Q: What chemical problem does this site pose? The target is a fucolectin tachylectin-4 pentraxin-1 domain-containing protein from Pelobatoidea, and the binder is a 94-residue minibinder.

Target: MVNMKLLIGLTVLGFLSLTYCCEDPAQGAINLAQNGAATQSSDVHPILGTASKAIDRNNQTNYHIGSCTHTKLEDNPWWKLDLLKSYRITQVIITNREDCCKERLQGAEIRVGDSPNVRDNPICATIMDVSSGARIPLCCKGMEGRYVGVFIPAPSSIVTLCEVEVYGQKIEPGPRVCW

Starting binder: GKSGEEIVEEIKEIIEETFRRHEEEGISLEKVKELVVKELEKRIELLKDRLPEADYMLILLHATVNANPGGNAKMLKEDLESLAKYIEEVVKRQ

Predicted starting complex, target first:
């Protein structure tokens, strides 16, 4: 018979790890996106839907108010945030549009890493459920990266983002192991 | 003249009829884009003095954007129907 104490211990550790990664930001936590620079694969219009709309602290969810980004209809569209340096990313929160078209963001990959080509960075999370509200918190599990990307690896797609928030910590040098 | 509500209903009718012609009569998507831009701009212009200038300008810009090339019919219709709903909300607030 398998050791029951060992099975219980593994289950508890796994549960605690998942809960920790997906906790709400601490009160007063700093949104790292606020000082970053955003670009996207294409702009549907020179004025409407520009990439910086996702980091302008306006999270209104009706695209027609002018608060959201919008790529052209294209294959493999993306939105990219340059945090200007590498951070340990714990959570990314995506605010989707609510006026229509919520499903357009289904399957979008959140990618975190140090490549300026966001499709080359590892996936931190994938947006699986767009039906439970516009605000979609995603656990990035402490992945380190300078760039946060929202990438749809599919033909004939649109990226529309009303806000992107990024939470995490500076990467601190120092002894990892002492005695 | 027409009330704001009557103008909104005309906008909804233009969208519904133009896409019905695409689906049932086979008019091309390019023709749909041409008709929608032309007929929606006419009605949106009637709202110019009835809406806050910022709202009017955004609505007019969105009508132009929603007719951009390369869209598919489903996505274009979705965006236009959402725009019509937004226009209705703005008109009701006046």
């Amino acid at each position: 018979m398998v050791n029951m104490k060992l099975l219980i211990g593994l289950t508890v550790l796994g549960f605690l790890s998942l809960t920790y990664c997906c906790e709400d930001p601490a009160q007063g936590a700093i949104n790292l996106a606020q000082n970053g620079a955003a670009t996207q694969s294409s702009d549907v219009h020179p004025i409407l839907g520009t990439a910086s709309k996702a980091i302008d602290r306006n999270n209104q969810t009706n695209y027609h108010i002018g608060s959201c980004t919008h790529t052209k209809l294209e294959d493999n569209p993306w939105w990219k945030l340059d945090l200007l340096k590498s951070y340990r990313i714990t959570q990314v929160i995506i605010t989707n549009r609510e006026d229509c078209c919520k499903e357009r963001l289904q399957g979008a990959e959140i990618r975190v890493g140090d490549s300026p080509n966001v499709r080359d960075n590892p996936i931190c999370a994938t947006i699986m459920d767009v039906s439970s509200g516009a605000r979609i918190p995603l656990c990035c599990k402490g992945m380190e990266g300078r760039y946060v990307g929202v990438f749809i690896p599919a033909p004939s797609s649109i990226v529309t983002l009303c806000e992107v928030e990024v939470y995490g910590q500076k990467i601190e040098p120092g002894p990892r192991v002492c005695w | 003249g027409k009330s704001g509500e009557e103008i909104v209903e005309e906008i909804k009718e233009i969208i519904e009829e133009t896409f019905r012609r695409h689906e049932e009569e086979g008019i091309s998507l390019e023709k749909v884009k041409e008709l929608v831009v032309k007929e929606l701009e006419k009605r949106i212009e009637l709202l110019k003095d009835r809406l806050p200038e910022a709202d009017y300008m955004l609505i007019l810009l969105h009508a132009t954007v929603n007719a951009n090339p390369g869209g598919n019919a489903k996505m274009l219709k979705e965006d236009l129907e959402s725009l019509a709903k937004y226009i209705e909300e703005v008109v009701k607030r006046q």

A: The site is mostly loops, with hydrophobic side chains scattered among histidines and charges of both signs. A binder has to cover the greasy parts while satisfying the polar groups it buries. Every structure and effect here is a prediction, with no binding measurements behind it.

Q: What does M75F do to the starting binder?

A: Met75 lies against the target's Leu73 and Arg104, and its backbone hydrogen-bonds to that arginine. Predicted affinity is essentially unchanged. Phe75 keeps those contacts and reaches the target's Ile158, without evident benefit, so methionine stays.

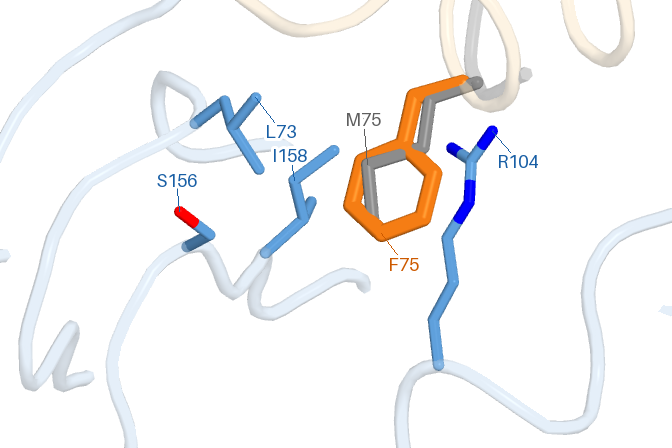
M75F beside the target's Leu73, Arg104, Ser156 and Ile158, with the old side chain gray, the new one orange and target residues blue. These views use one predicted model apiece and draw its polar contacts as dashes; the text goes by what most predictions agree on, which may be fewer bonds.

Q: And L83Y, in the same fourth helix?

A: Leu83 rests on the target's His64 and hydrogen-bonds to it through the backbone. Predicted binding stays about level. Tyrosine keeps both interactions, suggesting room for a ring, though a hydrogen bond and some packing disappear elsewhere. The swap is dropped.

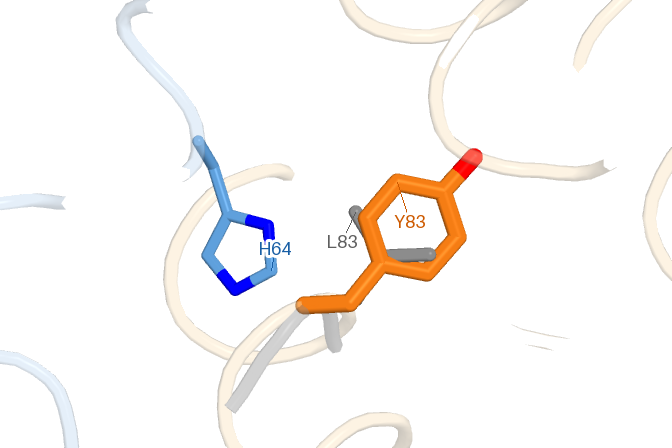
L83Y beside the target's His64.

Q: What about Y86F, one turn along?

A: Tyr86 covers the target's His64 and Ile65. The swap is predicted to strengthen binding, making this variant the incumbent. Phe86 has the same partners, so the contacts offer no explanation; perhaps the hydroxyl was costly to shield from water.

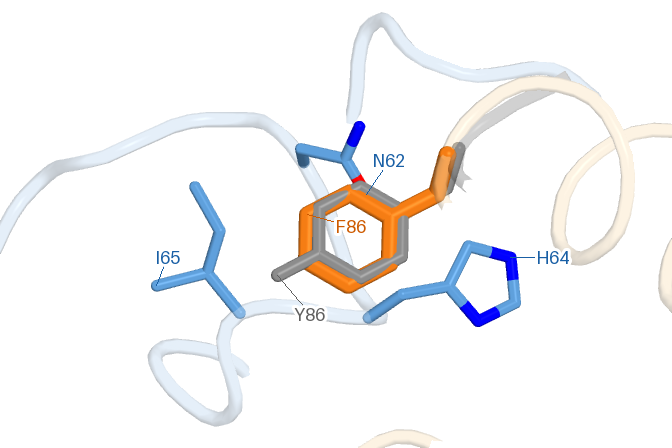
Y86F with the target's Asn62, His64 and Ile65.

Q: How does N72L fare?

A: Asn72, in a binder loop, only grazes the target's Leu73. Predicted affinity increases, and Leu72 is carried forward. It settles against Leu73, plausibly a better partner for hydrocarbon than for an amide. The third helix also adjusts: the binder's Tyr56 engages the target's Leu48 and His64, while the binder's Leu61 and His62 leave Leu48. The gain may therefore be partly indirect.

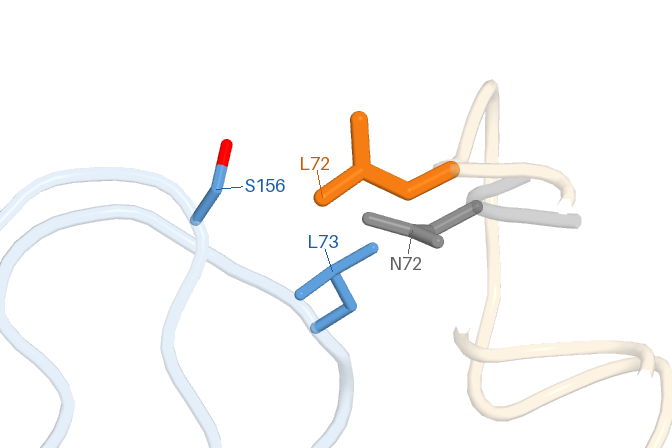
N72L near the target's Leu73 and Ser156.

Q: What happens with A63G, in that third helix?

A: Ala63 lightly brushes the target's Val44, His45 and Leu48. There is no appreciable change in predicted binding. Glycine still skims Val44 and Leu48, so the methyl group seems to contribute little. The incumbent keeps alanine.

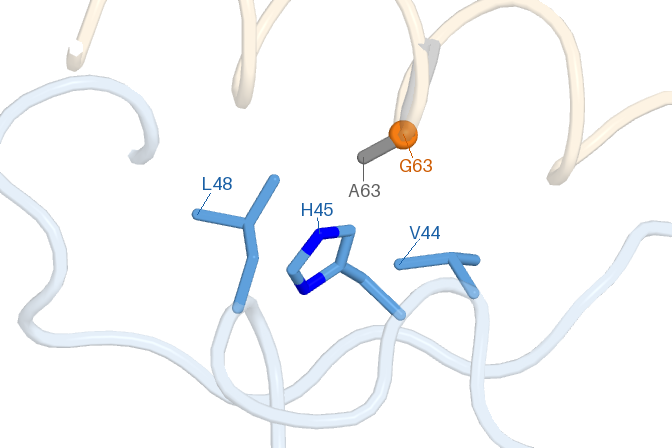
A63G facing the target's Val44, His45 and Leu48.

Q: And F86L?

A: In the incumbent, Phe86 leans on the target's His64. Predicted affinity decreases sharply. Leucine makes only glancing contact with the target's Asn62, His64 and Ile65, and the binder's Leu72 loses its packing too. The position probably needs the reach and flat face of a ring, so Phe86 stays.

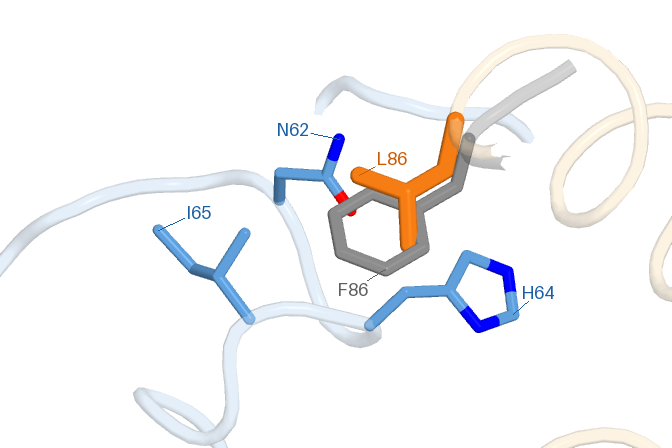
F86L with the target's Asn62, His64 and Ile65.

Q: What does D79N do?

A: Asp79, on the fourth helix, forms a salt bridge with the target's Arg104. The swap is predicted to weaken binding greatly and is rejected. No reliable bound arrangement emerges. Since asparagine is nearly the same size, the missing charge is the likely cause.

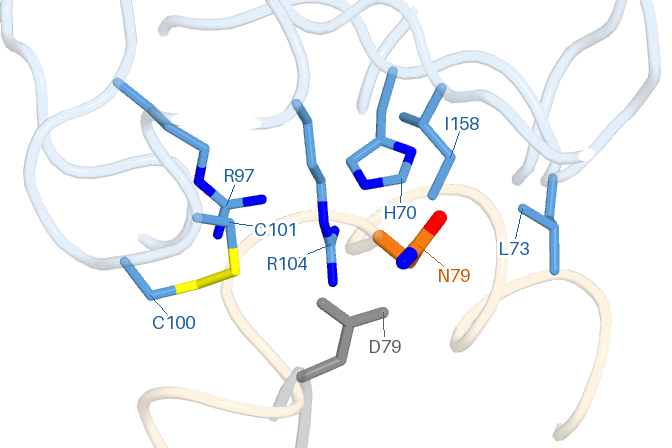
D79N overlaid on the earlier pose, with the target's His70, Leu73, Arg97, Cys100, Cys101, Arg104 and Ile158.

Q: What about G71N, in the loop?

A: Gly71 hardly meets the target's Leu73. Predicted affinity decreases, so glycine stays. Asparagine gets no better grip, the binder shifts, and its Tyr56 leaves the target's Leu48 and His64. The loop may depend on glycine's backbone freedom.

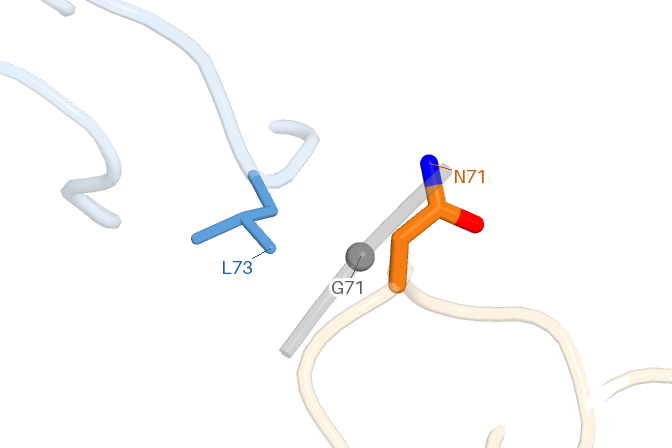
G71N near the target's Leu73.

Q: How does Y56F/N66Y/A67Y turn out?

A: In the binder's third helix, Tyr56 lies on the target's Leu48 and His64 and hydrogen-bonds to the backbone of target His64 and Gly66. Asn66 skims the target's Val44 and Lys72. Ala67 touches target Val44 and shares a backbone hydrogen bond with target Leu73. Predicted affinity decreases steeply, and the variant is discarded. It has no convincing docked position. The lost hydroxyl or the added bulk could be responsible, but these swaps cannot be separated.

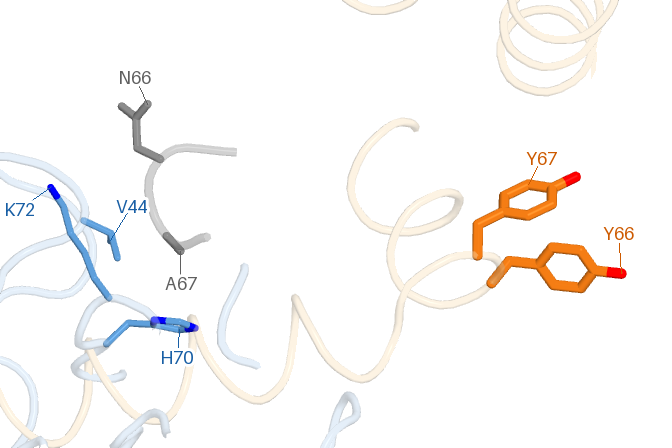
N66Y and A67Y overlaid on the earlier pose, with the target's Val44, His70 and Lys72.

Q: And A63V?

A: Ala63 still just brushes the target's Val44, His45 and Leu48. Valine is predicted to weaken binding and is not kept. It finds no lasting partner, and the binder's Tyr56 loses hold of the target's Leu48 and His64. With glycine tolerated, the branched side chain may simply be too bulky for the helix to seat as before.

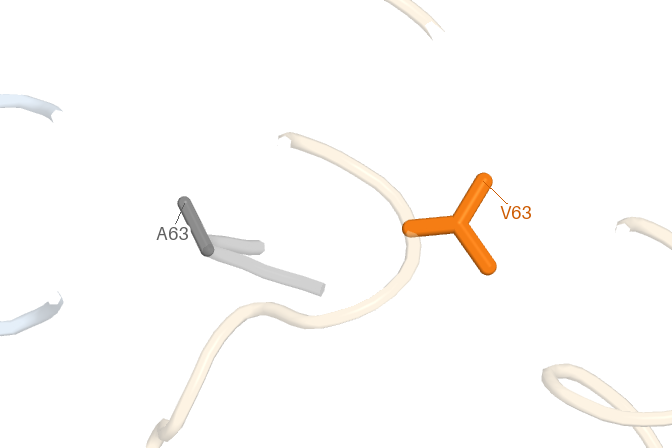
A63V with the old binder overlaid on the new pose and no target residue near enough to draw.

Q: What comes of K38E/I59M/M75F?

A: Lys38, in the binder's second helix, has no regular target contact. Ile59, in the third, touches the target's His45 and Leu48, and Met75 now touches the target's Leu73, Arg104 and Ile158. Together the swaps are predicted to strengthen binding, and this becomes the incumbent.

Glu38 stays off the interface, Met59 meets the target's Ile47 and Leu48, and Phe75 keeps methionine's partners. The binder's Tyr56 adds a hydrogen bond to the backbone of target Ile65. A closer fit around position 59 is plausible, and M75F alone was neutral earlier, but no single swap can take the credit.

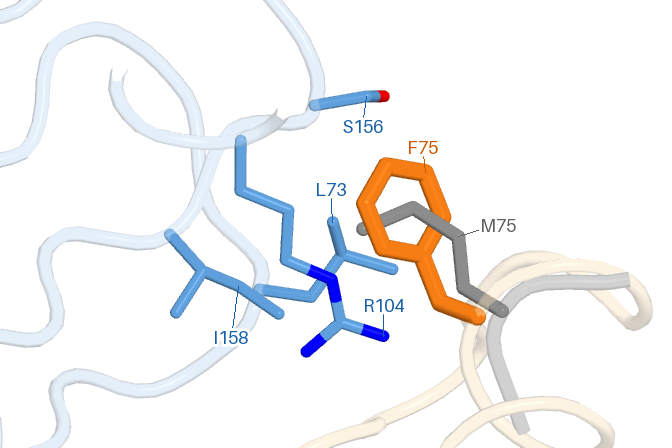
M75F, from the combined variant, with the target's Leu73, Arg104, Ser156 and Ile158.

Q: What about M59Y?

A: Met59 sits against the target's Ile47 and Leu48. Predicted affinity decreases, so methionine remains. Tyrosine only grazes the target's His45 and Leu48, and the binder's Tyr56 loses its bond to target Ile65. A rigid ring may follow this surface less well than an aliphatic chain.

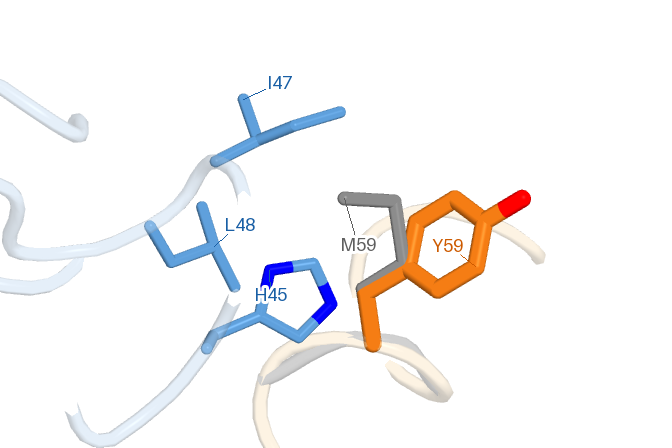
M59Y with the target's His45, Ile47 and Leu48.

Q: And A63V/F75D/D79Q?

A: Ala63 now rests on the target's His45 and Leu48, Phe75 spans the target's Leu73, Arg104 and Ile158, and Asp79 pairs with that arginine. The set is predicted to weaken binding severely and is dropped.

Val63 meets the target's Val44 and His45. Asp75 forms a salt bridge with target Arg104, but gives up the hydrophobic packing and lies near the like charge of target Glu103. Gln79 hydrogen-bonds to Arg104 and touches the target's Cys100 and Cys101. Relocating the acid apparently fails to compensate, though any of these swaps could contribute.

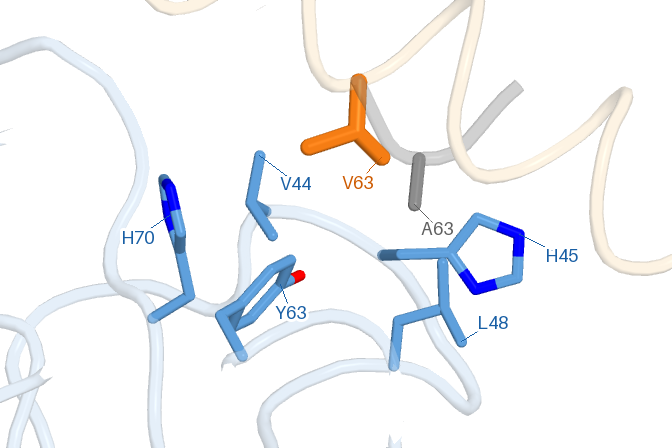
A63V, from the combined variant, with the target's Val44, His45, Leu48, Tyr63 and His70.

Q: What does A67K do?

A: Ala67 nestles against the target's Val44, its backbone bonded to that of target Leu73. A large decrease in predicted affinity follows, so alanine stays. Lysine loses both interactions and merely brushes the target's Lys72, while the binder's Tyr56 loses much of its hold. A long, positive side chain probably suits neither the close approach nor the neighboring charge.

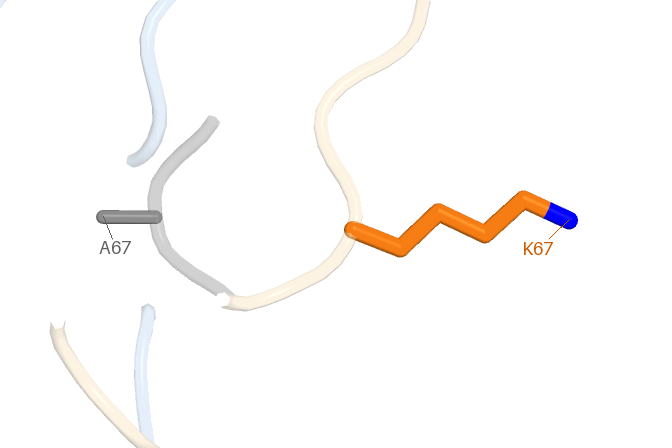
A67K with the old binder overlaid on the new pose and no target residue near enough to draw.

Q: How about Y56N?

A: Tyr56 covers the target's Leu48 and His64 and hydrogen-bonds to the target backbone at His64, Ile65 and Gly66. Asparagine is predicted to weaken binding and is set aside. It just skims Leu48, apparently too short to replace ring or hydroxyl. The binder's Asp79 gains a salt bridge to target Arg97, which may soften the loss.

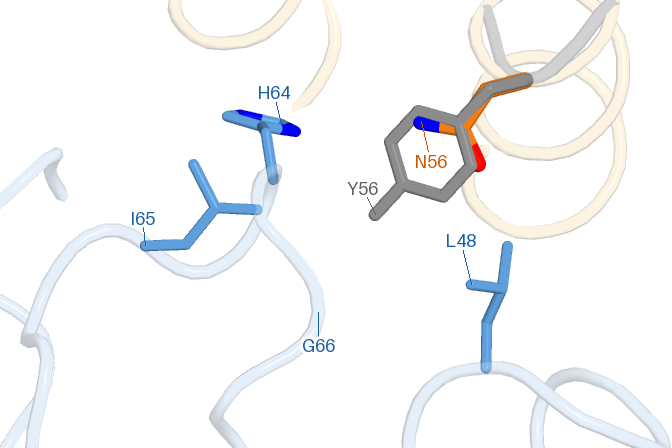
Y56N with the target's Leu48, His64, Ile65 and Gly66.

Q: And Y56I?

A: This replaces the same tyrosine, with its packing and its bonds to the target backbone. Predicted affinity decreases dramatically, and Tyr56 remains. No dependable complex is modelled. Hydrophobicity alone seems insufficient here, although no contacts are available to show why isoleucine fares worse than asparagine.

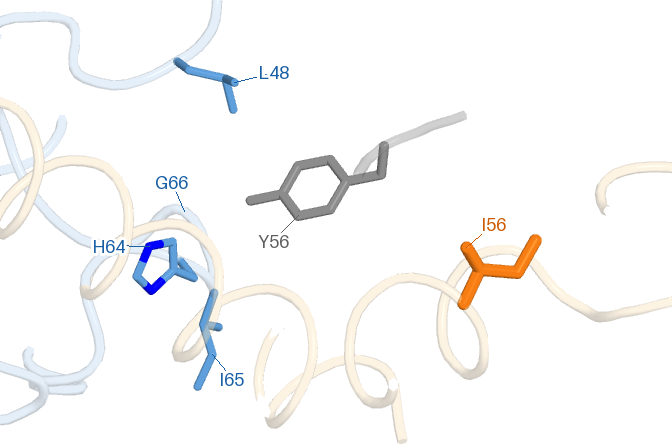
Y56I overlaid on the earlier pose, with the target's Leu48, His64, Ile65 and Gly66.

Q: What happens with L83Q?

A: Leu83 lies against the target's His64. The swap is predicted to weaken binding greatly and is rejected. The binder finds no trustworthy placement. Since tyrosine was tolerated earlier, this spot probably needs a broad nonpolar surface, which glutamine lacks.

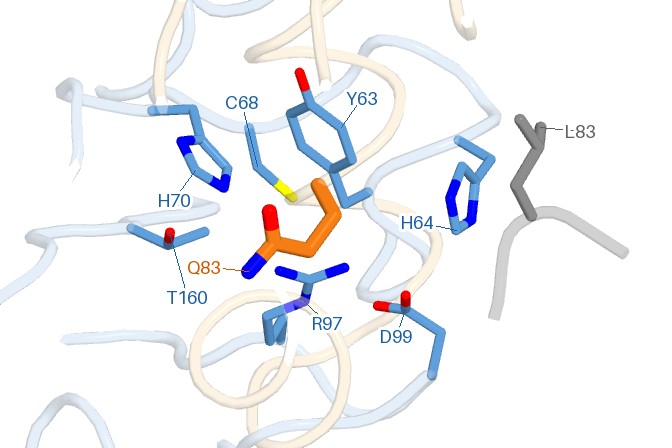
L83Q overlaid on the earlier pose, with the target's Tyr63, His64, Cys68, His70, Arg97, Asp99 and Thr160.

Q: Which design comes out best overall?

A: The incumbent carrying K38E/I59M/N72L/M75F/Y86F. Its interface is confidently modelled, and its predicted affinity is far above that of the start.

Final binder: GKSGEEIVEEIKEIIEETFRRHEEEGISLEKVKELVVEELEKRIELLKDRLPEADYMLMLLHATVNANPGGLAKFLKEDLESLAKFIEEVVKRQ

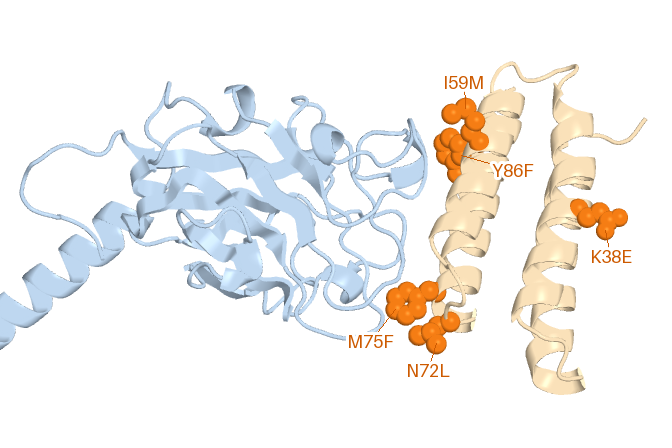
The final complex, with the target pale blue, the binder pale orange and side chains that differ from the start as orange spheres.

Q: What does this target want from a binder?

A: The predictions favor surrounding the target's His64 with binder Tyr56, which also hydrogen-bonds to the nearby backbone, a leucine or similarly broad side chain at 83, and phenylalanine at 86. They favor an acid at binder position 79 facing the target's Arg104. Hydrophobic side chains suit the flanks: methionine at 59 against the target's Ile47 and Leu48, and leucine at 72 with phenylalanine or methionine at 75 against the target's Leu73.

Binder positions 63 and 67 are best kept small, and 71 as glycine. The predictions argue against neutralizing Asp79, replacing the rings at 56 or 86 with smaller side chains, or placing tyrosine at 59, lysine at 67 or glutamine at 83.